Editing a nanobody against an archaeal HTH protein

The target is an HTH hxlR-type domain-containing protein from Archaea.

Target sequence: MVVAGNQVGANYLSKLTPVDQDITKEQSEECHLLHSAWNDLTKVWTLPVIHALSLKQPARFNELKRRIQNISATSLAERLNELDQRKVVERKVYPETPPRVEYALTKKGMELSEILGSLAEWVMKWDKTSNGTARANDEKVRAAVRSK

Starting nanobody, numbered sequentially: QVQLQESGGGLVAAGGSLRLSCAASGNTFKYLSMGWYRQAPGKERELVASIGASGSTNYADSVKGRFTISRDNAKNTVYLAMASLKPEDTAVYYCAAGPAFLGPRRARYPGAWDYWGQGTQVTVSS

Predicted complex (target, then binder):
Amino acid sequence: MVVAGNQVGANYLSKLTPVDQDITKEQSEECHLLHSAWNDLTKVWTLPVIHALSLKQPARFNELKRRIQNISATSLAERLNELDQRKVVERKVYPETPPRVEYALTKKGMELSEILGSLAEWVMKWDKTSNGTARANDEKVRAAVRSK
Amino acid sequence: QVQLQESGGGLVAAGGSLRLSCAASGNTFKYLSMGWYRQAPGKERELVASIGASGSTNYADSVKGRFTISRDNAKNTVYLAMASLKPEDTAVYYCAAGPAFLGPRRARYPGAWDYWGQGTQVTVSS
């Protein structure tokens, strides 16, 4: 079993000259960081949560749950906590009675949501047979936002 | 709810310049994409420019190099600086707001935008 990131860097460096190893070591550290981010971002529900926030923010927990078809409360809570730990999402607590808790994308999270939106544009450009599905899902989420 | 109010429209000679402003109510402006649309008499409403919450910009081909969209989150305001104006730019200009990012294809679809202003008239005379 290979631990992601660390094993990739180690294998690659062992086949290089000392000078190439110095340059590639910096590239290996960048690869480790990207692999770590990749693993986090590809967890189930992570991208849908980021997308749902981008549609209308700030948002309360139950608003987000409604926007994401079939997500459980436990899964949503876990993803929001992980995204908060990575500073992609921030949790805002307002001292009301009862306390009001809202979630929003940070500057980092908004930049990431833009990258994800560009990926969707690329998919729509190249995949003519699934354009209707992407639009239908987006309209479903926007309709849920409007009904609030 | 977000309310949008355009200002800065008017009559200007061809070759002239004008700057439109759109002020947004509330405290959610920094999370929104902002856009400028225009509608000339007898024509469909068309996207002129958009700016995402992260600052990324998109322009219609007909205005590239002449128009600049910008935003000031501290003032809850988006701007459209228009230069080298042509009679063809005559239209009612509308401010719109929507999700944090709308790509070039989505931004051209009026249904993608959640909030709209009342519009401001720009008339370019020869």

All structures and binding effects here are computed rather than measured.

The first candidate is Y31T/G103P. In CDR1, Y31 rests against target Q57, P58 and A104 and hydrogen-bonds to target K92; in CDR3, G103 grazes target E121. Would the pair hurt the binder's predicted grip?

Result: Yes, severely. No reliable pose emerges. Losing the aromatic ring or stiffening the loop could be responsible.

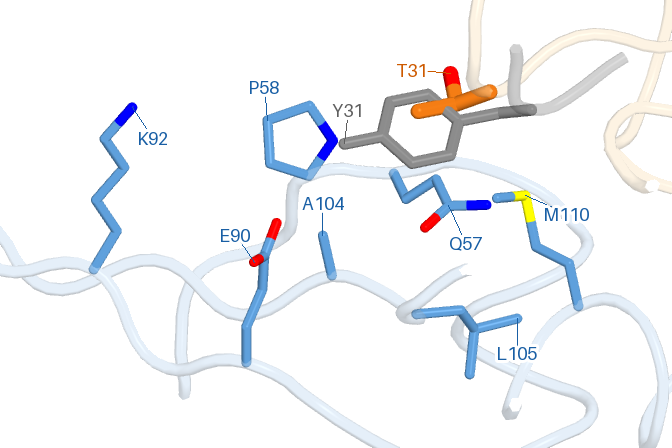
Y31T near target Q57, P58 and K92, with the old side chain gray, the new one orange and target residues blue. Each close-up shows one of several predicted models, with close polar atoms joined by dashes; a bond that most other predictions lack is treated as absent in the text.

In CDR3, R106 forms a salt bridge with target D138 but lies near the like-charged target R142. What is the expected affinity change for R106F?

Result: None to speak of. The ring packs against target G117, A120, E121, V141 and V145, while binder F101 trades target E114 and G117 for other partners. Gains and losses may cancel. The starting design remains the running best.

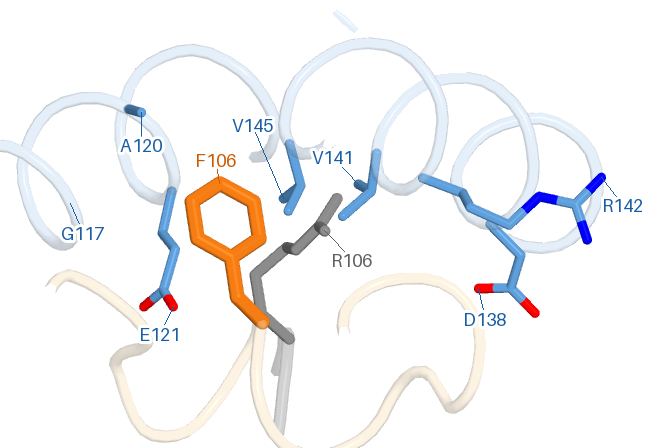
R106F with target A120, E121, D138 and V141.

In CDR2, binder S54 touches target E111 and hydrogen-bonds to target E114; in CDR3, R105 lies against target E121 and K125. In short, what is the expected effect of S54I/R105L?

Result: Enhanced binding is expected, and this becomes the running best. Isoleucine gives up the hydrogen bond but reaches target M110, and leucine adds target M124. Nonpolar contact with these methionines plausibly helps, though the credit cannot be divided.

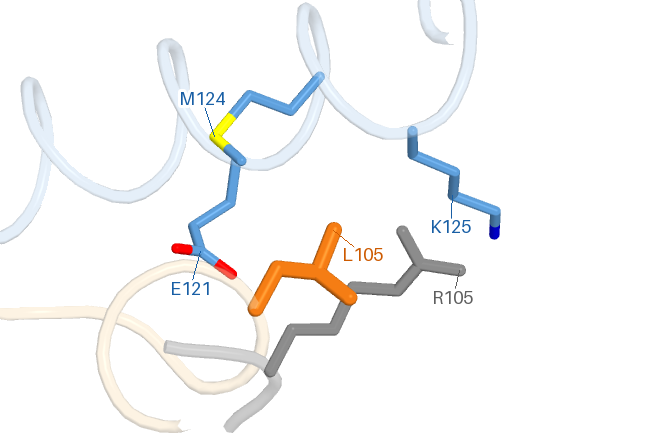
R105L with target E121, M124 and K125.

G111, in CDR3, has no lasting contact with the target. Does G111E give better predicted affinity than the running best?

Result: Yes, and the edit is carried forward. The glutamate forms salt bridges with target R142 and R146, so complementary charge is the likely reason. Binder R106 also gains contacts with target G117, E121 and V145.

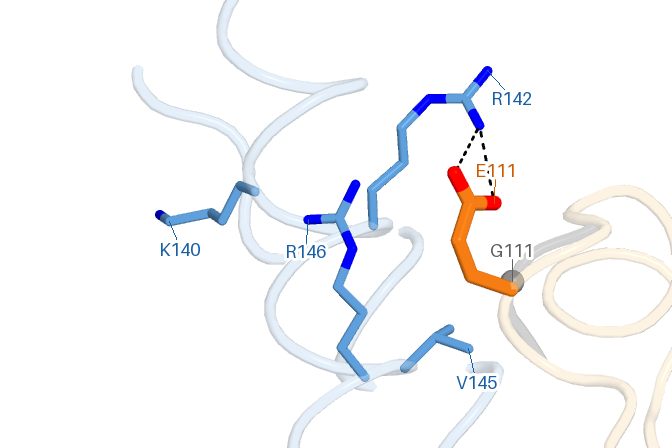
G111E with target R142 and R146.

R106 now hydrogen-bonds to the backbone of target G117, forms a salt bridge with target E121 and leans on target M124 and V145. How does R106D look for predicted binding?

Result: Very poor; it deteriorates sharply. Aspartate loses these contacts and sits near the negative target D138, which binder Y109 releases. A short acid probably cannot fill this site and is repelled there.

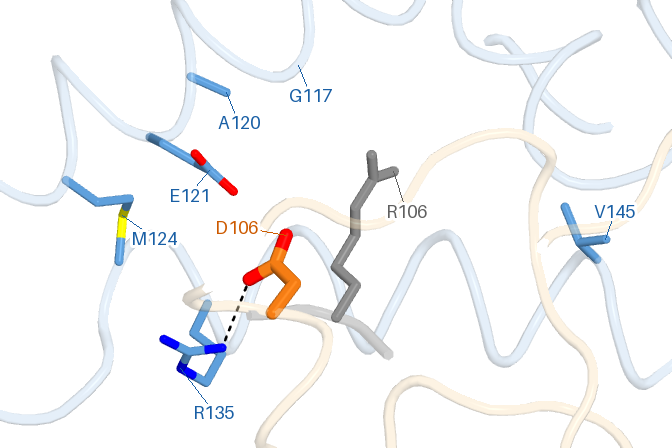
R106D with target G117, E121, M124 and V145.

In CDR3, Y109 hydrogen-bonds to target D138 and packs against it and target V141 and R142. Would Y109E hurt the modelled grip?

Result: Yes, it would weaken it. Glutamate pairs with target R135 instead, and binder R106 loses its bond to target G117. The new salt bridge apparently cannot replace the tyrosine's interactions.

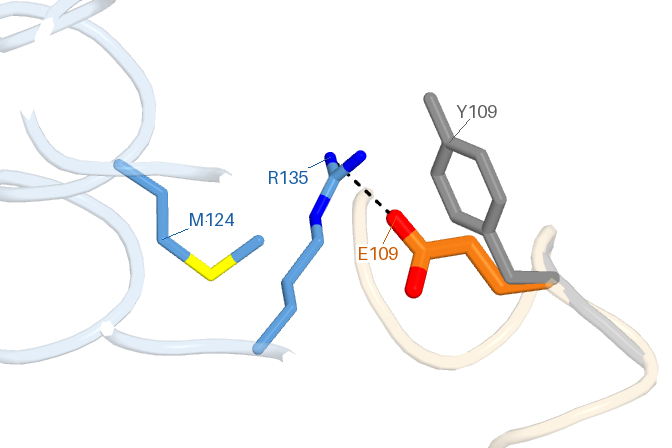
Y109E with target M124 and R135, the old binder overlaid on the new pose.

Binder I54 contacts target M110, E111 and E114, while Y109 holds target D138, V141 and R142. What is the expected affinity change for I54T/Y109R?

Result: A large decrease. Threonine hydrogen-bonds to target E114 but leaves target E111, and arginine ends up near the positive target R135. Reduced packing and repulsion may both contribute.

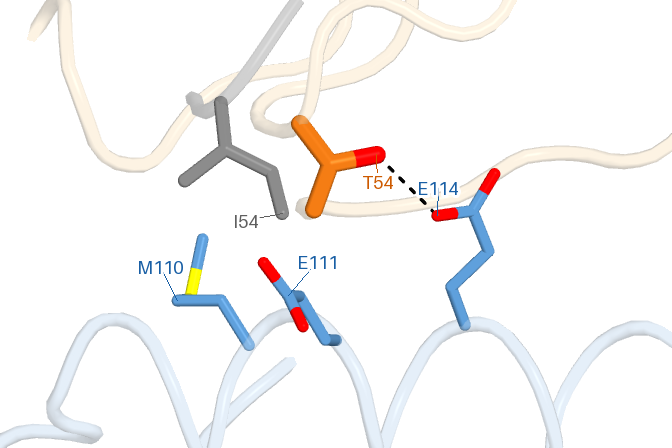
I54T with target M110, E111 and E114.

In CDR3, P99 rests on target L55 and A112 on target V145. Briefly, what should P99R/A112N do to binding?

Result: It is expected to diminish binding greatly, and no dependable pose is found. Both edits put larger, polar groups against nonpolar partners, a possible cause, but neither is tested alone.

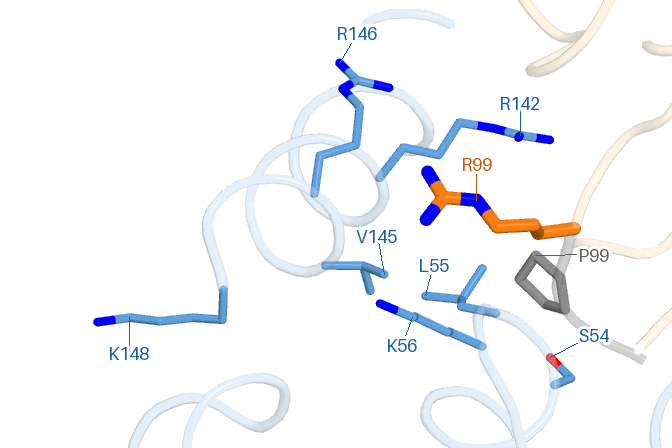
P99R with target L55, R142 and R146.

Binder E111 pairs with target R142 and R146. Does E111Q give better predicted affinity than the running best?

Result: No, poorer affinity. Glutamine keeps no stable contact, and binder R106 loses some of its own. Since glutamine is similar in size but neutral, the charge appears to be what matters.

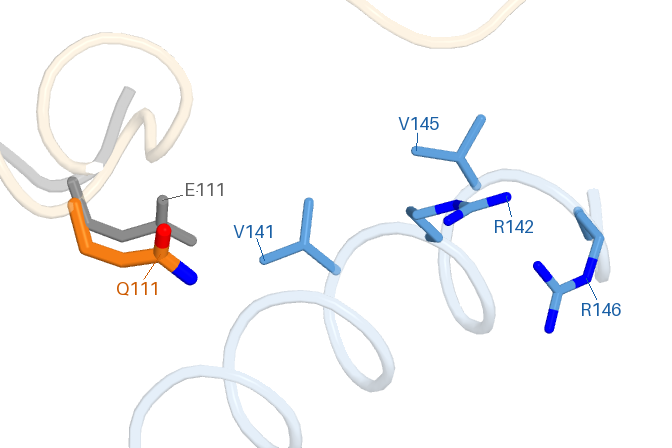
E111Q with target R142 and R146.

Binder L105 now packs against target M124 and V141, and binder E111 bridges the target's two arginines. How does L105R/E111G, which restores two starting residues, look for predicted binding?

Result: Very poor, with a steep decline. Arginine keeps target M124 but loses V141, and glycine makes no steady contact. The missing salt bridges probably matter, although the leucine's share is not separated.

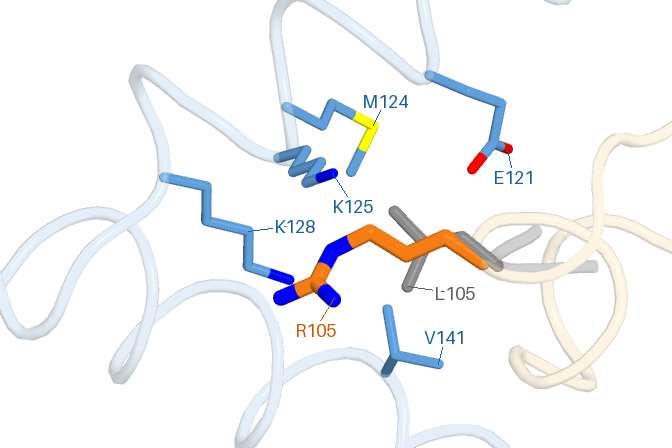
L105R with target E121, M124 and V141.

In CDR3, P104 only brushes target E121, and A112 sits against target V145. Would P104N/A112W hurt the predicted grip?

Result: Yes, it would loosen it. The asparagine's backbone bonds to target E121 and tryptophan contacts target D138 and R142, but the pose shifts, and binder R106 and Y109 lose hydrogen bonds. The new contacts seem to come at the expense of established ones.

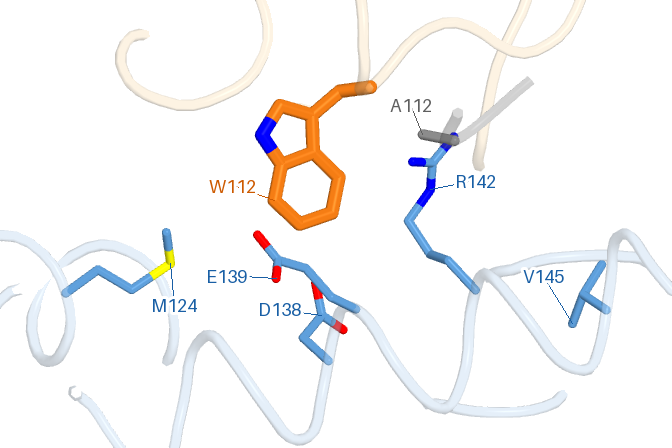
A112W with target D138, R142 and V145.

The next candidate is Y109R alone, replacing the tyrosine that lies against target D138, V141 and R142. What is the expected affinity change?

Result: A decrease. Arginine only skims target M124 and R135. With both charges faring worse here, the tyrosine's ring and hydroxyl look important. The drop is smaller than for I54T/Y109R, suggesting that threonine added its own cost.

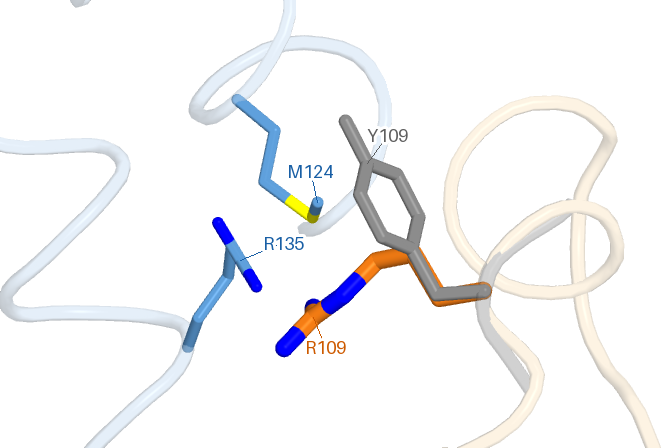
Y109R with target M124 and R135, the old binder overlaid on the new pose.

Binder L105 bonds to target E121 through its backbone and touches target M124 and V141 with its side chain. What is the expected effect of L105G?

Result: Much weaker binding is expected. The backbone bond survives, but the packing disappears, and binder A100 and G103 also lose contacts. Leucine probably both covers nonpolar surface and steadies the loop.

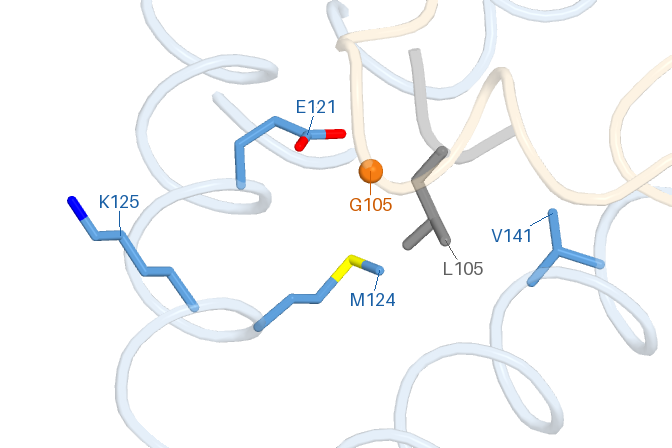
L105G with target E121, M124 and V141.

E111W replaces the binder glutamate that pairs with target R142 and R146. Does it give better predicted affinity than the running best?

Result: No, poorer affinity. Tryptophan lies against target R135 and E139, with a backbone bond to target R146. Binder D114 takes up target R142, but binder R106 and Y109 lose hydrogen bonds. Bulk seems no substitute for negative charge here.

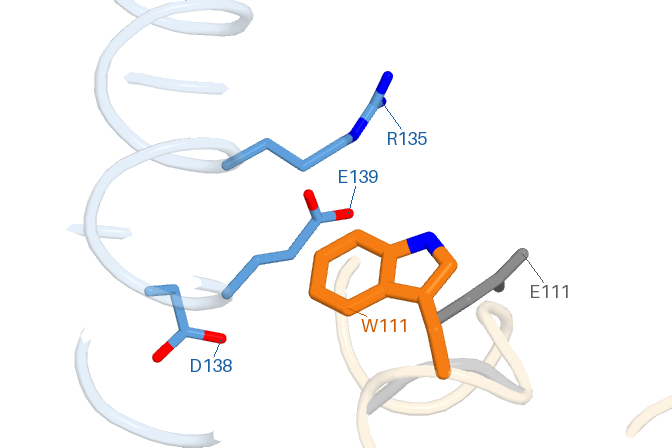
E111W with target R135, D138 and E139, the old binder overlaid on the new pose.

R106F returns, now on top of S54I/R105L/G111E, where the arginine pairs with target E121 and contacts target G117, M124 and V145. How does it look for predicted binding?

Result: Promising: binding improves, and this becomes the running best. The ring packs against target A120, E121, M124, V141 and V145, a largely nonpolar patch that plausibly suits it. This time binder F101 keeps its partners, so the earlier edits may let the ring fit without a trade-off.

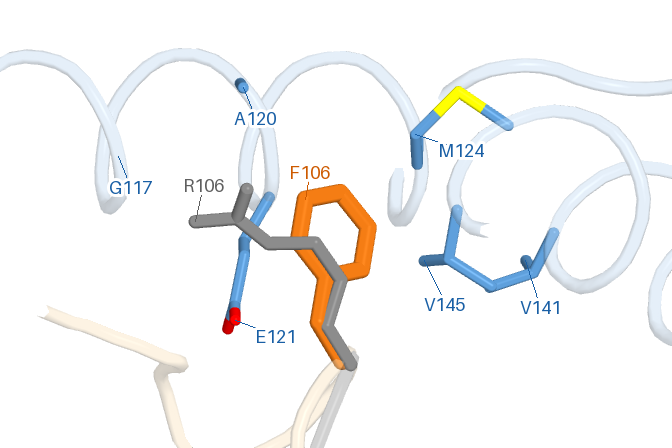
R106F with target A120, E121, M124, V141 and V145.

Binder I54 lies against target M110, E111 and E114, and P99 against target L55. Would I54P/P99S hurt the predicted grip?

Result: Yes, badly. Both positions keep their partners, and proline adds target K107, so their contacts do not explain the drop. Binder F101 and G103 do lose contacts, perhaps because adding one proline and removing another reshapes the loops.

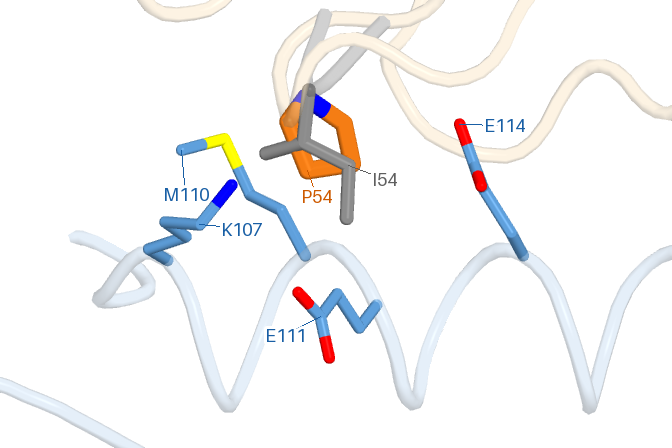
I54P with target K107, M110, E111 and E114.

The best design overall carries S54I/R105L/R106F/G111E. It has a confidently modelled interface and is predicted to bind far better than the start.

Final sequence: QVQLQESGGGLVAAGGSLRLSCAASGNTFKYLSMGWYRQAPGKERELVASIGAIGSTNYADSVKGRFTISRDNAKNTVYLAMASLKPEDTAVYYCAAGPAFLGPLFARYPEAWDYWGQGTQVTVSS

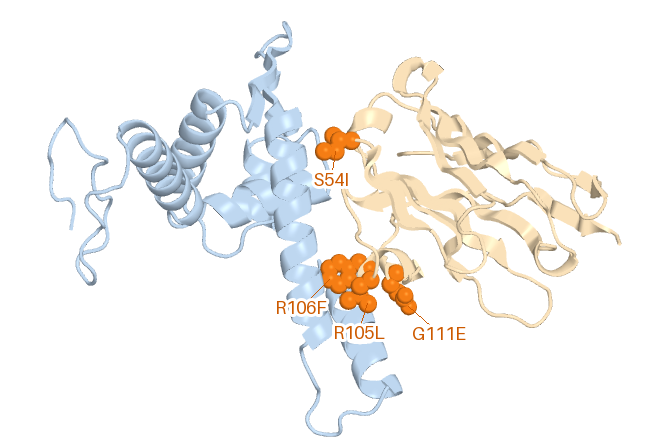
The final complex, with the target pale blue, the binder pale orange and side chains that differ from the start as orange spheres.

The predictions favor a binder whose CDR3 combines nonpolar packing with a well-placed acid. They favor leucine at binder position 105 and, alongside the other retained edits, phenylalanine at 106, covering the target surface around A120, M124, V141 and V145 while their backbones bond to target E121. Binder position 109 does best with tyrosine against target D138, and 111 with glutamate facing target R142 and R146. In CDR2, isoleucine at 54 against target M110 is favored, though it is never tested alone. Binder Y31, P99, G103, P104 and A112 are worth keeping, on the weaker evidence of paired edits.

The predictions disfavor glycine at binder position 105, aspartate at 106, either charge at 109 and loss of the negative charge at 111. They also warn against gaining contacts at the cost of existing ones, and against dismissing an edit that is neutral in one background.